The target is a putative quinol monooxygenase from Microbulbifer, or possibly one domain of it.

Target sequence: MAWVPAGSRRKIAKWCDEQCPDDLVTYTSEEDSGMDGYTVSVVFEASSDKVEEMEQVVKDVYLPSIRESGMREYRWYRSRQDPRTFLLFMTWDSEAAFQAHVNTPHIQKAEADFVSKGILVKPAPESYWQYLKP

Starting minibinder sequence: QLEEFADFLEANSEAFEAAVEESPQAETAYELLIDIFDYAEEAYEEAKEGDEEGEARLEMMLELFGMYLDRFMRNFMQ

Predicted starting complex, target first:
Amino acid sequence: MAWVPAGSRRKIAKWCDEQCPDDLVTYTSEEDSGMDGYTVSVVFEASSDKVEEMEQVVKDVYLPSIRESGMREYRWYRSRQDPRTFLLFMTWDSEAAFQAHVNTPHIQKAEADFVSKGILVKPAPESYWQYLKP
Amino acid sequence: QLEEFADFLEANSEAFEAAVEESPQAETAYELLIDIFDYAEEAYEEAKEGDEEGEARLEMMLELFGMYLDRFMRNFMQ
């Protein structure tokens, strides 16, 4: 009933595989995302005088985020080319789990802080990815 | 574009109110939308007086408003 990570995801993914004729599963639609999850990345460019504030946001959101239901991967990275640039790379059980994440108090507070403190030099839109099996 | 967003908020005020009444998450998200709009209005007044930083901030706030508005509608207005 509530999202049960392993059981529900595997059933949905298996159904999609059985619906796809022959060998088309590798490049199928978002119906196959249940087995591979829902992957999102975001690049954040902090203002040069706000890097410490950005680092504090990262610290504040990390533990609450990895404890969320439906979380599979949640990793922050700093660019090797530009220490003011950060990458968040995350995978959730489903799009619904990702949308629940963005509406948590810890993410909503982080987004409010981005705005009120002028942390970013430009908007940080989300990018969405599908697993590409070679 | 600021005026277009103000008109949109007013024209759809009942739908926003309904979403906010049904969800604390929608209320918090709506508060952020309003905060961004207020920051855009401040930047607009600065830009009207030729302040280049005000012009840049206005552009950024308008882009943010569009992004968060789109997310609000996806998450809370079906």

All structures and binding outcomes here are computational predictions, and none has been measured in the laboratory.

The first mutant changes the binder's L to N at position 32, M to I at 67 and F to R at 76. It is predicted to bind far worse than the start, which remains the current lead. Originally, L32 in helix 2 rests against target E111, A112 and V115, while in helix 3 M67 meets target P123 and P125, and F76 meets target N103. The mutant has no reliable placement, but polar asparagine plausibly suits the greasy patch around V115 poorly.

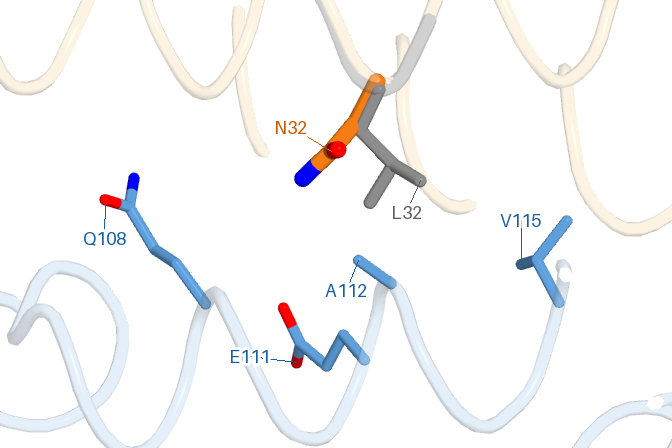
L to N at position 32, overlaid on the starting pose near target E111, A112 and V115, with the old side chain gray, the new orange and target residues blue. In every panel, a dashed line is a polar contact in that particular model; the text follows the consensus of the predictions, so the two can differ.

With A to P at position 29, E to G at 63 and F to Y at 76, the design scores far below the lead. Binder A29 only grazes target Q108, and E63 lies against target P123. No dependable complex emerges, perhaps because proline and glycine both tend to destabilize helices.

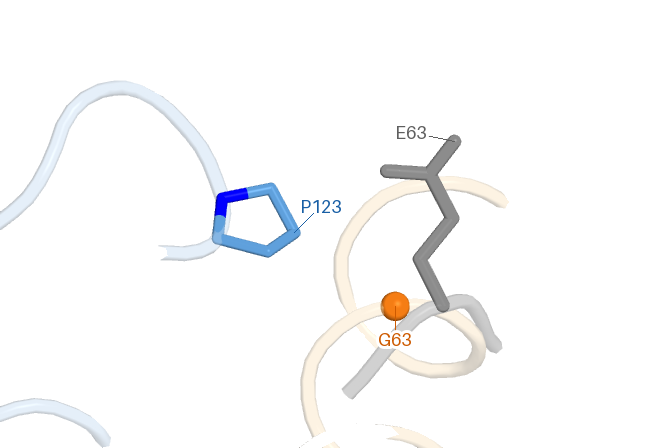
E to G at position 63, overlaid on the starting pose beside target P123.

Next come Y to R at position 39 and E to R at 63. The modelled interface improves, and this mutant becomes the current lead. Binder R39 keeps the tyrosine's contacts with target V115 and S116, while R63 holds target P123 and also reaches Q19. As the binder shifts, its F8 meets target I12 and its F76 loses packing against target N103. Longer reach or reduced negative charge may help, though neither mutation is tested alone.

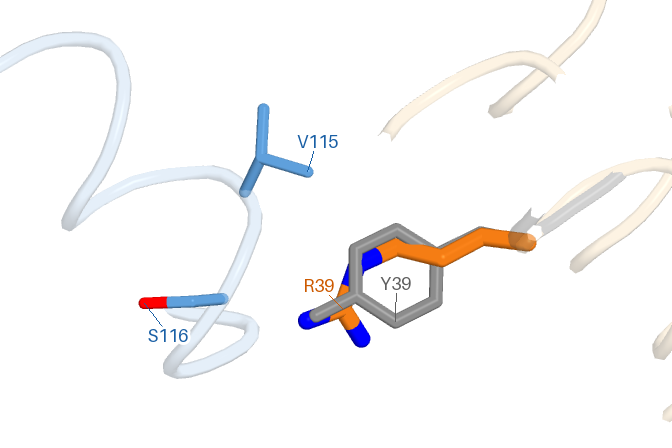
Y to R at position 39 near target V115 and S116, with the old binder overlaid on the new pose.

A mutant carrying Q to L at position 25, R to Y at 39 and R to D at 63 is predicted to bind far worse, with no convincing pose. In the lead, Q25 touches target N103 and makes a backbone hydrogen bond with target Q108. Leucine removes its polar side chain, and aspartate is probably too short to reach target Q19 as R63 does.

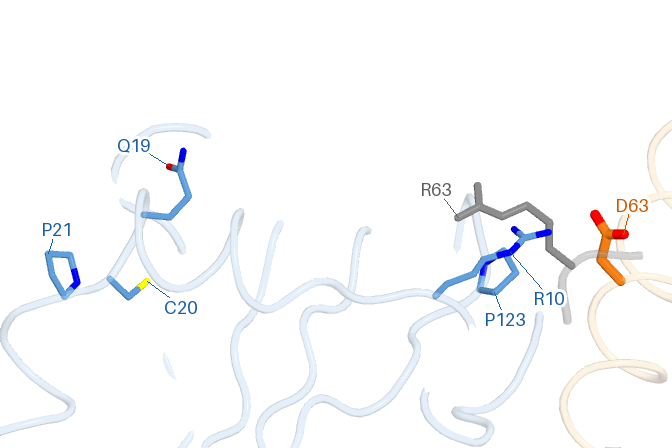
R to D at position 63, with target Q19 and P123.

Combining A to P at position 29, E to V at 59 and R to H at 71 makes the modelled interface deteriorate sharply. Binder E59 has no lasting target contact, but R71 forms salt bridges with target E111 and E126. Shorter, mostly neutral histidine is unlikely to replace them, although the proline could also explain why no pose is trustworthy.

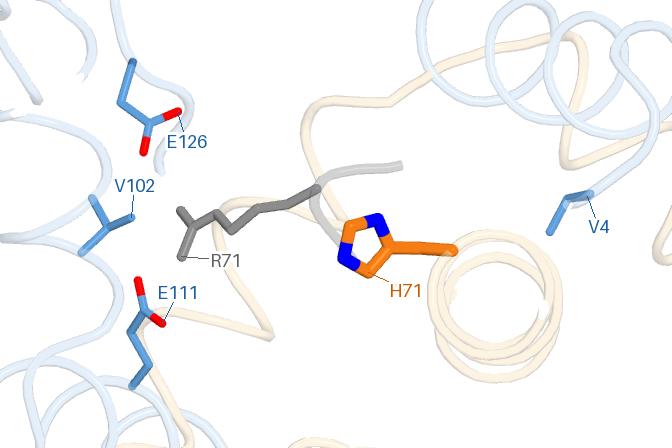
R to H at position 71, overlaid on the lead's pose near target E111 and E126.

The next mutant has F to M at position 16, M to L at 60, R to Q at 63 and L to Y at 64. It scores above the lead and replaces it. Position 16 stays off the interface. Binder L60 keeps target K122 and P123 but gives up L120 and V121, and Q63 retains only target P123. The larger Y64 now spans target V115 and P123. In the shifted pose, binder M61 gains contact with V115 as R39 loses it. Better filling of this nonpolar patch may outweigh the losses.

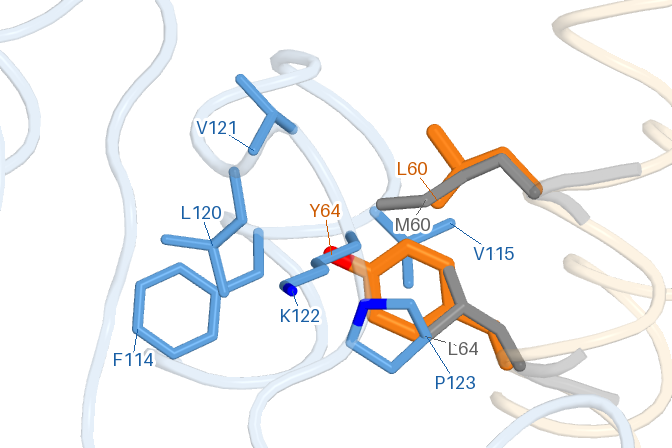
M to L at position 60 and L to Y at 64, among target V115, L120, K122 and P123.

Predicted binding is far worse after F to W at position 8, R to Q at 39, Y to W at 64 and R to L at 71, and the placement is uncertain. Tryptophan may crowd the space that Y64 fills. Leucine also cannot pair with target E111 and E126 as R71 does, so the cause is ambiguous.

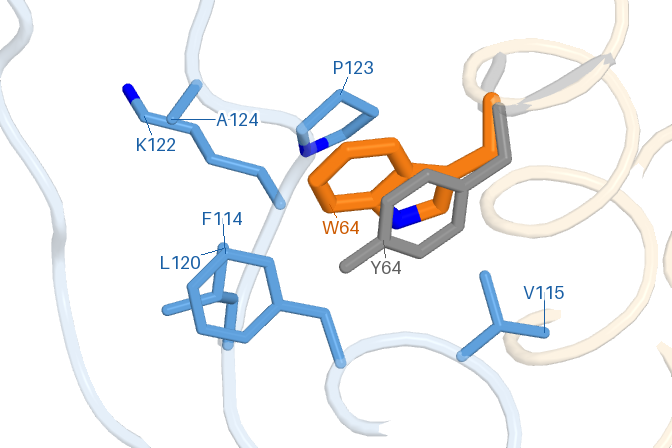
Y to W at position 64, overlaid on the lead's pose near target V115 and P123.

Changing Q to D at position 1, A to L at 18, R to Y at 39 and R to T at 71 yields a mutant that scores far below the lead. Positions 1 and 18 make no stable target contact before or after, and Y39 regains target V115 in a shifted pose. Binder T71, however, loses both the salt bridges and the arginine's packing on target V102, making it the likeliest cause.

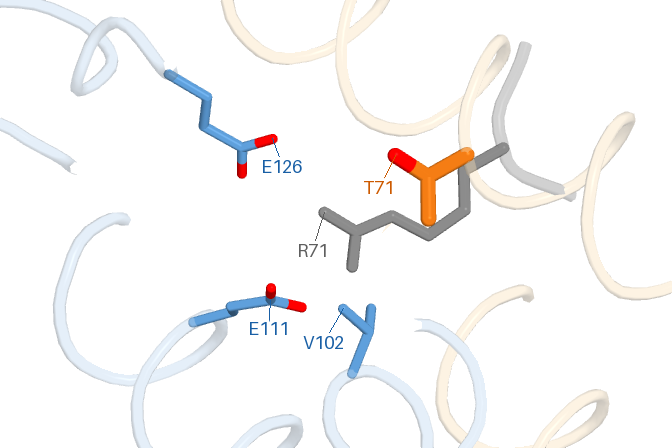
R to T at position 71, with target V102, E111 and E126.

The modelled interface deteriorates with Y to F at position 64, R to I at 74 and Q to E at 78. The pose moves, and F64 adds target L120 to its contacts with V115 and P123. Position 74 loses a glancing contact with target Y128, while 78 stays unengaged. These contacts do not readily explain the decline, though the surface does become more negative.

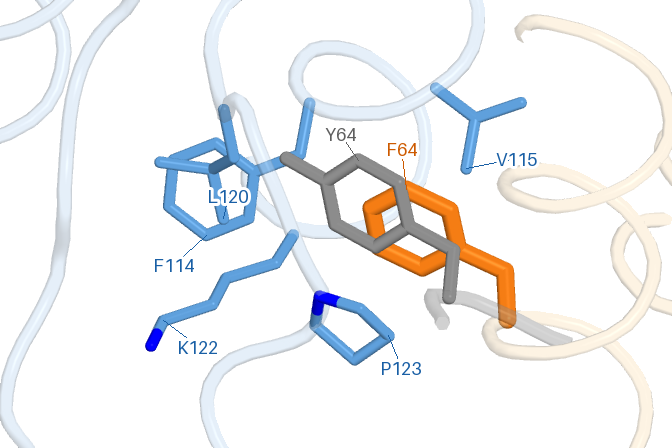
Y to F at position 64, with target V115, L120 and P123.

A mutant with F to Q at position 5, L to K at 32 and R to G at 74 is predicted to bind far worse. Neither Q5 nor G74 engages the target. Binder K32 trades the leucine's packing for a hydrogen bond to target Q108 and a salt bridge to E111, and binder Y68 also hydrogen-bonds to E111. But the binder shifts, its Q25 and T28 lose their links to target Q108, and its L60 leaves target P123. The new polar bonds apparently cannot make up for the lost fit.

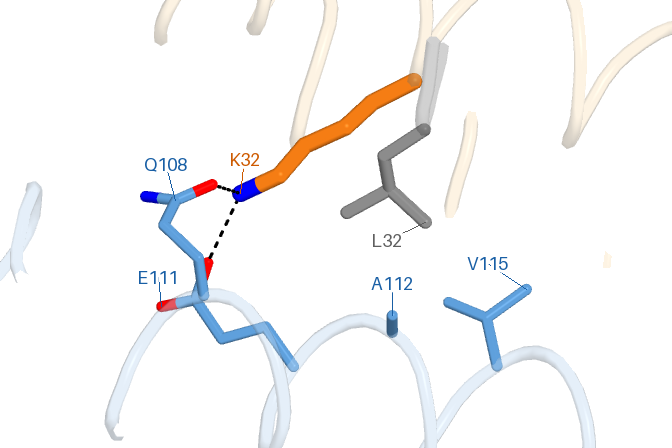
L to K at position 32, with target Q108, E111, A112 and V115.

Introducing Q to S at position 1, D to V at 35, Q to E at 63 and M to I at 73 gives a design that scores below the lead. Positions 1 and 73 remain out of contact, position 35 stops brushing target V115, and E63 still meets target P123. With the pose shifted, binder R39 even gains a hydrogen bond to the backbone of V115. The contacts offer no clear explanation.

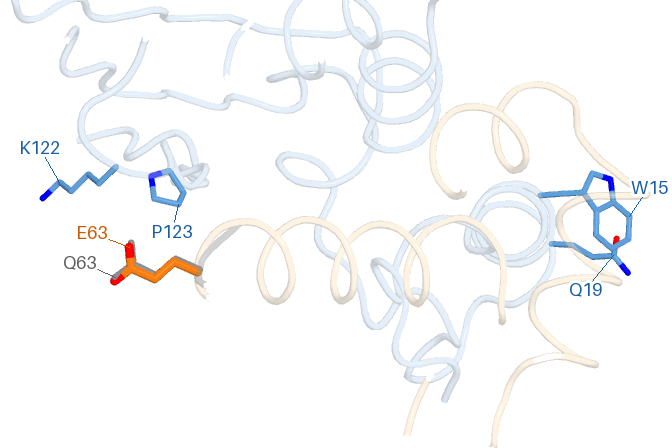
Q to E at position 63, with target Q19, K122 and P123.

After Q to N at position 25, R to E at 71, R to F at 74 and M to D at 77, predicted binding is far worse and no credible pose remains. Binder E71 would face target E111 and E126 with a like charge, probably turning attraction into repulsion, though the other mutations may contribute.

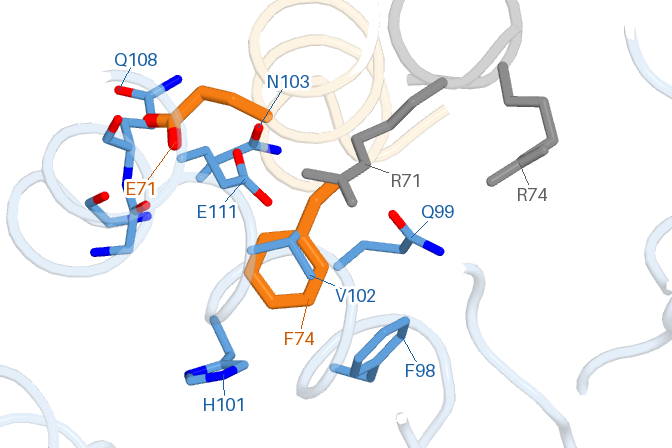
R to E at position 71 and R to F at 74, overlaid on the lead's pose near target Q99, V102 and E111.

The mutant with M to F at position 67, L to S at 69 and N to Q at 75 is predicted to bind better and becomes the current lead. Binder F67 covers target A124 as well as P123 and P125, consistent with aromatic rings packing well on proline. The longer Q75 keeps the hydrogen bond to target Q99 and adds one to N103. Position 69 stays clear of the target, and binder L60 loses target P123. Either gain could underlie the improvement.

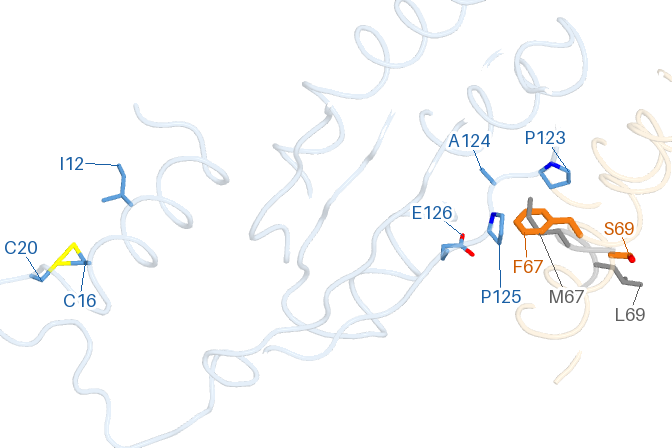
M to F at position 67 and L to S at 69, with target P123, A124 and P125.

With Q to S at position 1, D to M at 35 and R to K at 39, the modelled interface deteriorates. Binder S1 makes no contact, K39 keeps target S116, and M35 packs on target A112, V115 and S116 where aspartate hardly reached V115. The decline is not explained by these contacts, and added packing alone is no guarantee of improvement.

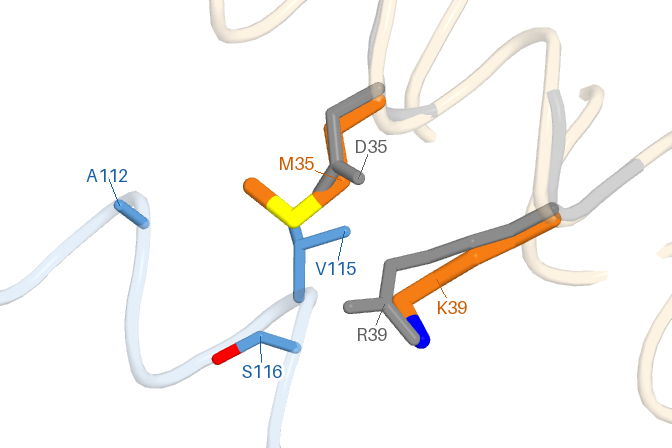
D to M at position 35 and R to K at 39, with target A112, V115 and S116.

Mutating Q to R at position 25, Y to F at 68, Q to E at 75 and F to Y at 76 gives a design that scores below the lead. Binder R25 and Y76 gain hydrogen bonds to target N103, and F68 preserves packing on target E111. Binder E75 keeps N103 but loses target Q99, which may matter more than the added bonds.

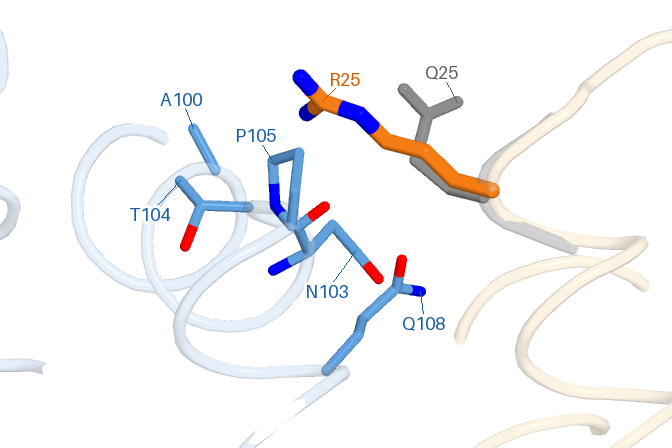
Q to R at position 25, with target N103 and Q108.

A mutant bearing Q to M at position 25, Q to I at 63, Y to F at 68 and Q to N at 75 is predicted to bind far worse. The first three positions keep their contacts, but N75 bonds only to target N103, losing Q99. The pose shifts, binder F67 leaves target P123 and P125, and binder R71 loses its salt bridge to target E126. These indirect losses plausibly explain the large drop.

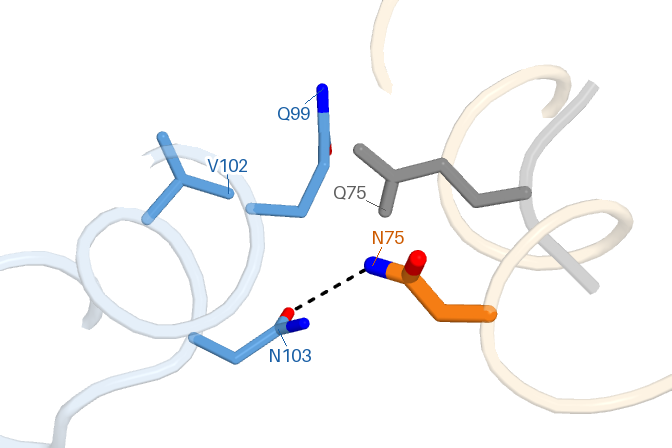
Q to N at position 75, with target Q99, V102 and N103.

The best design overall carries R39, M16, L60, Q63, Y64, F67, S69 and Q75 as its changes from the start. It scores far above the starting binder and has a confidently predicted interface.

Final sequence: QLEEFADFLEANSEAMEAAVEESPQAETAYELLIDIFDRAEEAYEEAKEGDEEGEARLELMLQYFGFYSDRFMRQFMQ

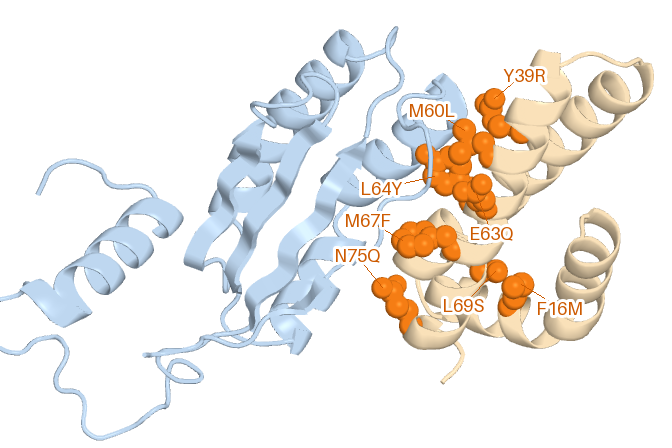
The final complex, with the target pale blue, the binder pale orange and side chains that differ from the start as orange spheres.

Against this target, the predictions favor a nonpolar center bordered by well-placed polar groups. Binder L32, I36, M61 and Y64 cover target V115, while binder L60, Q63, Y64 and F67 line the target loop from K122 to P125, with aromatic rings favored at 64 and 67. Position 71 appears to need a long, positive side chain, with arginine pairing with target E111 and E126 and binder Y68 also resting on E111. At the edges, binder Q25 and T28 hold target Q108, Q75 hydrogen-bonds to target Q99 and N103, and R39 meets target S116.

The predictions argue against replacing R71, putting polar residues at 32, or introducing proline or glycine into the contacting helices. They also disfavor extra contacts that come at the cost of existing ones. Because every mutant combines several mutations, each single-position preference remains an inference.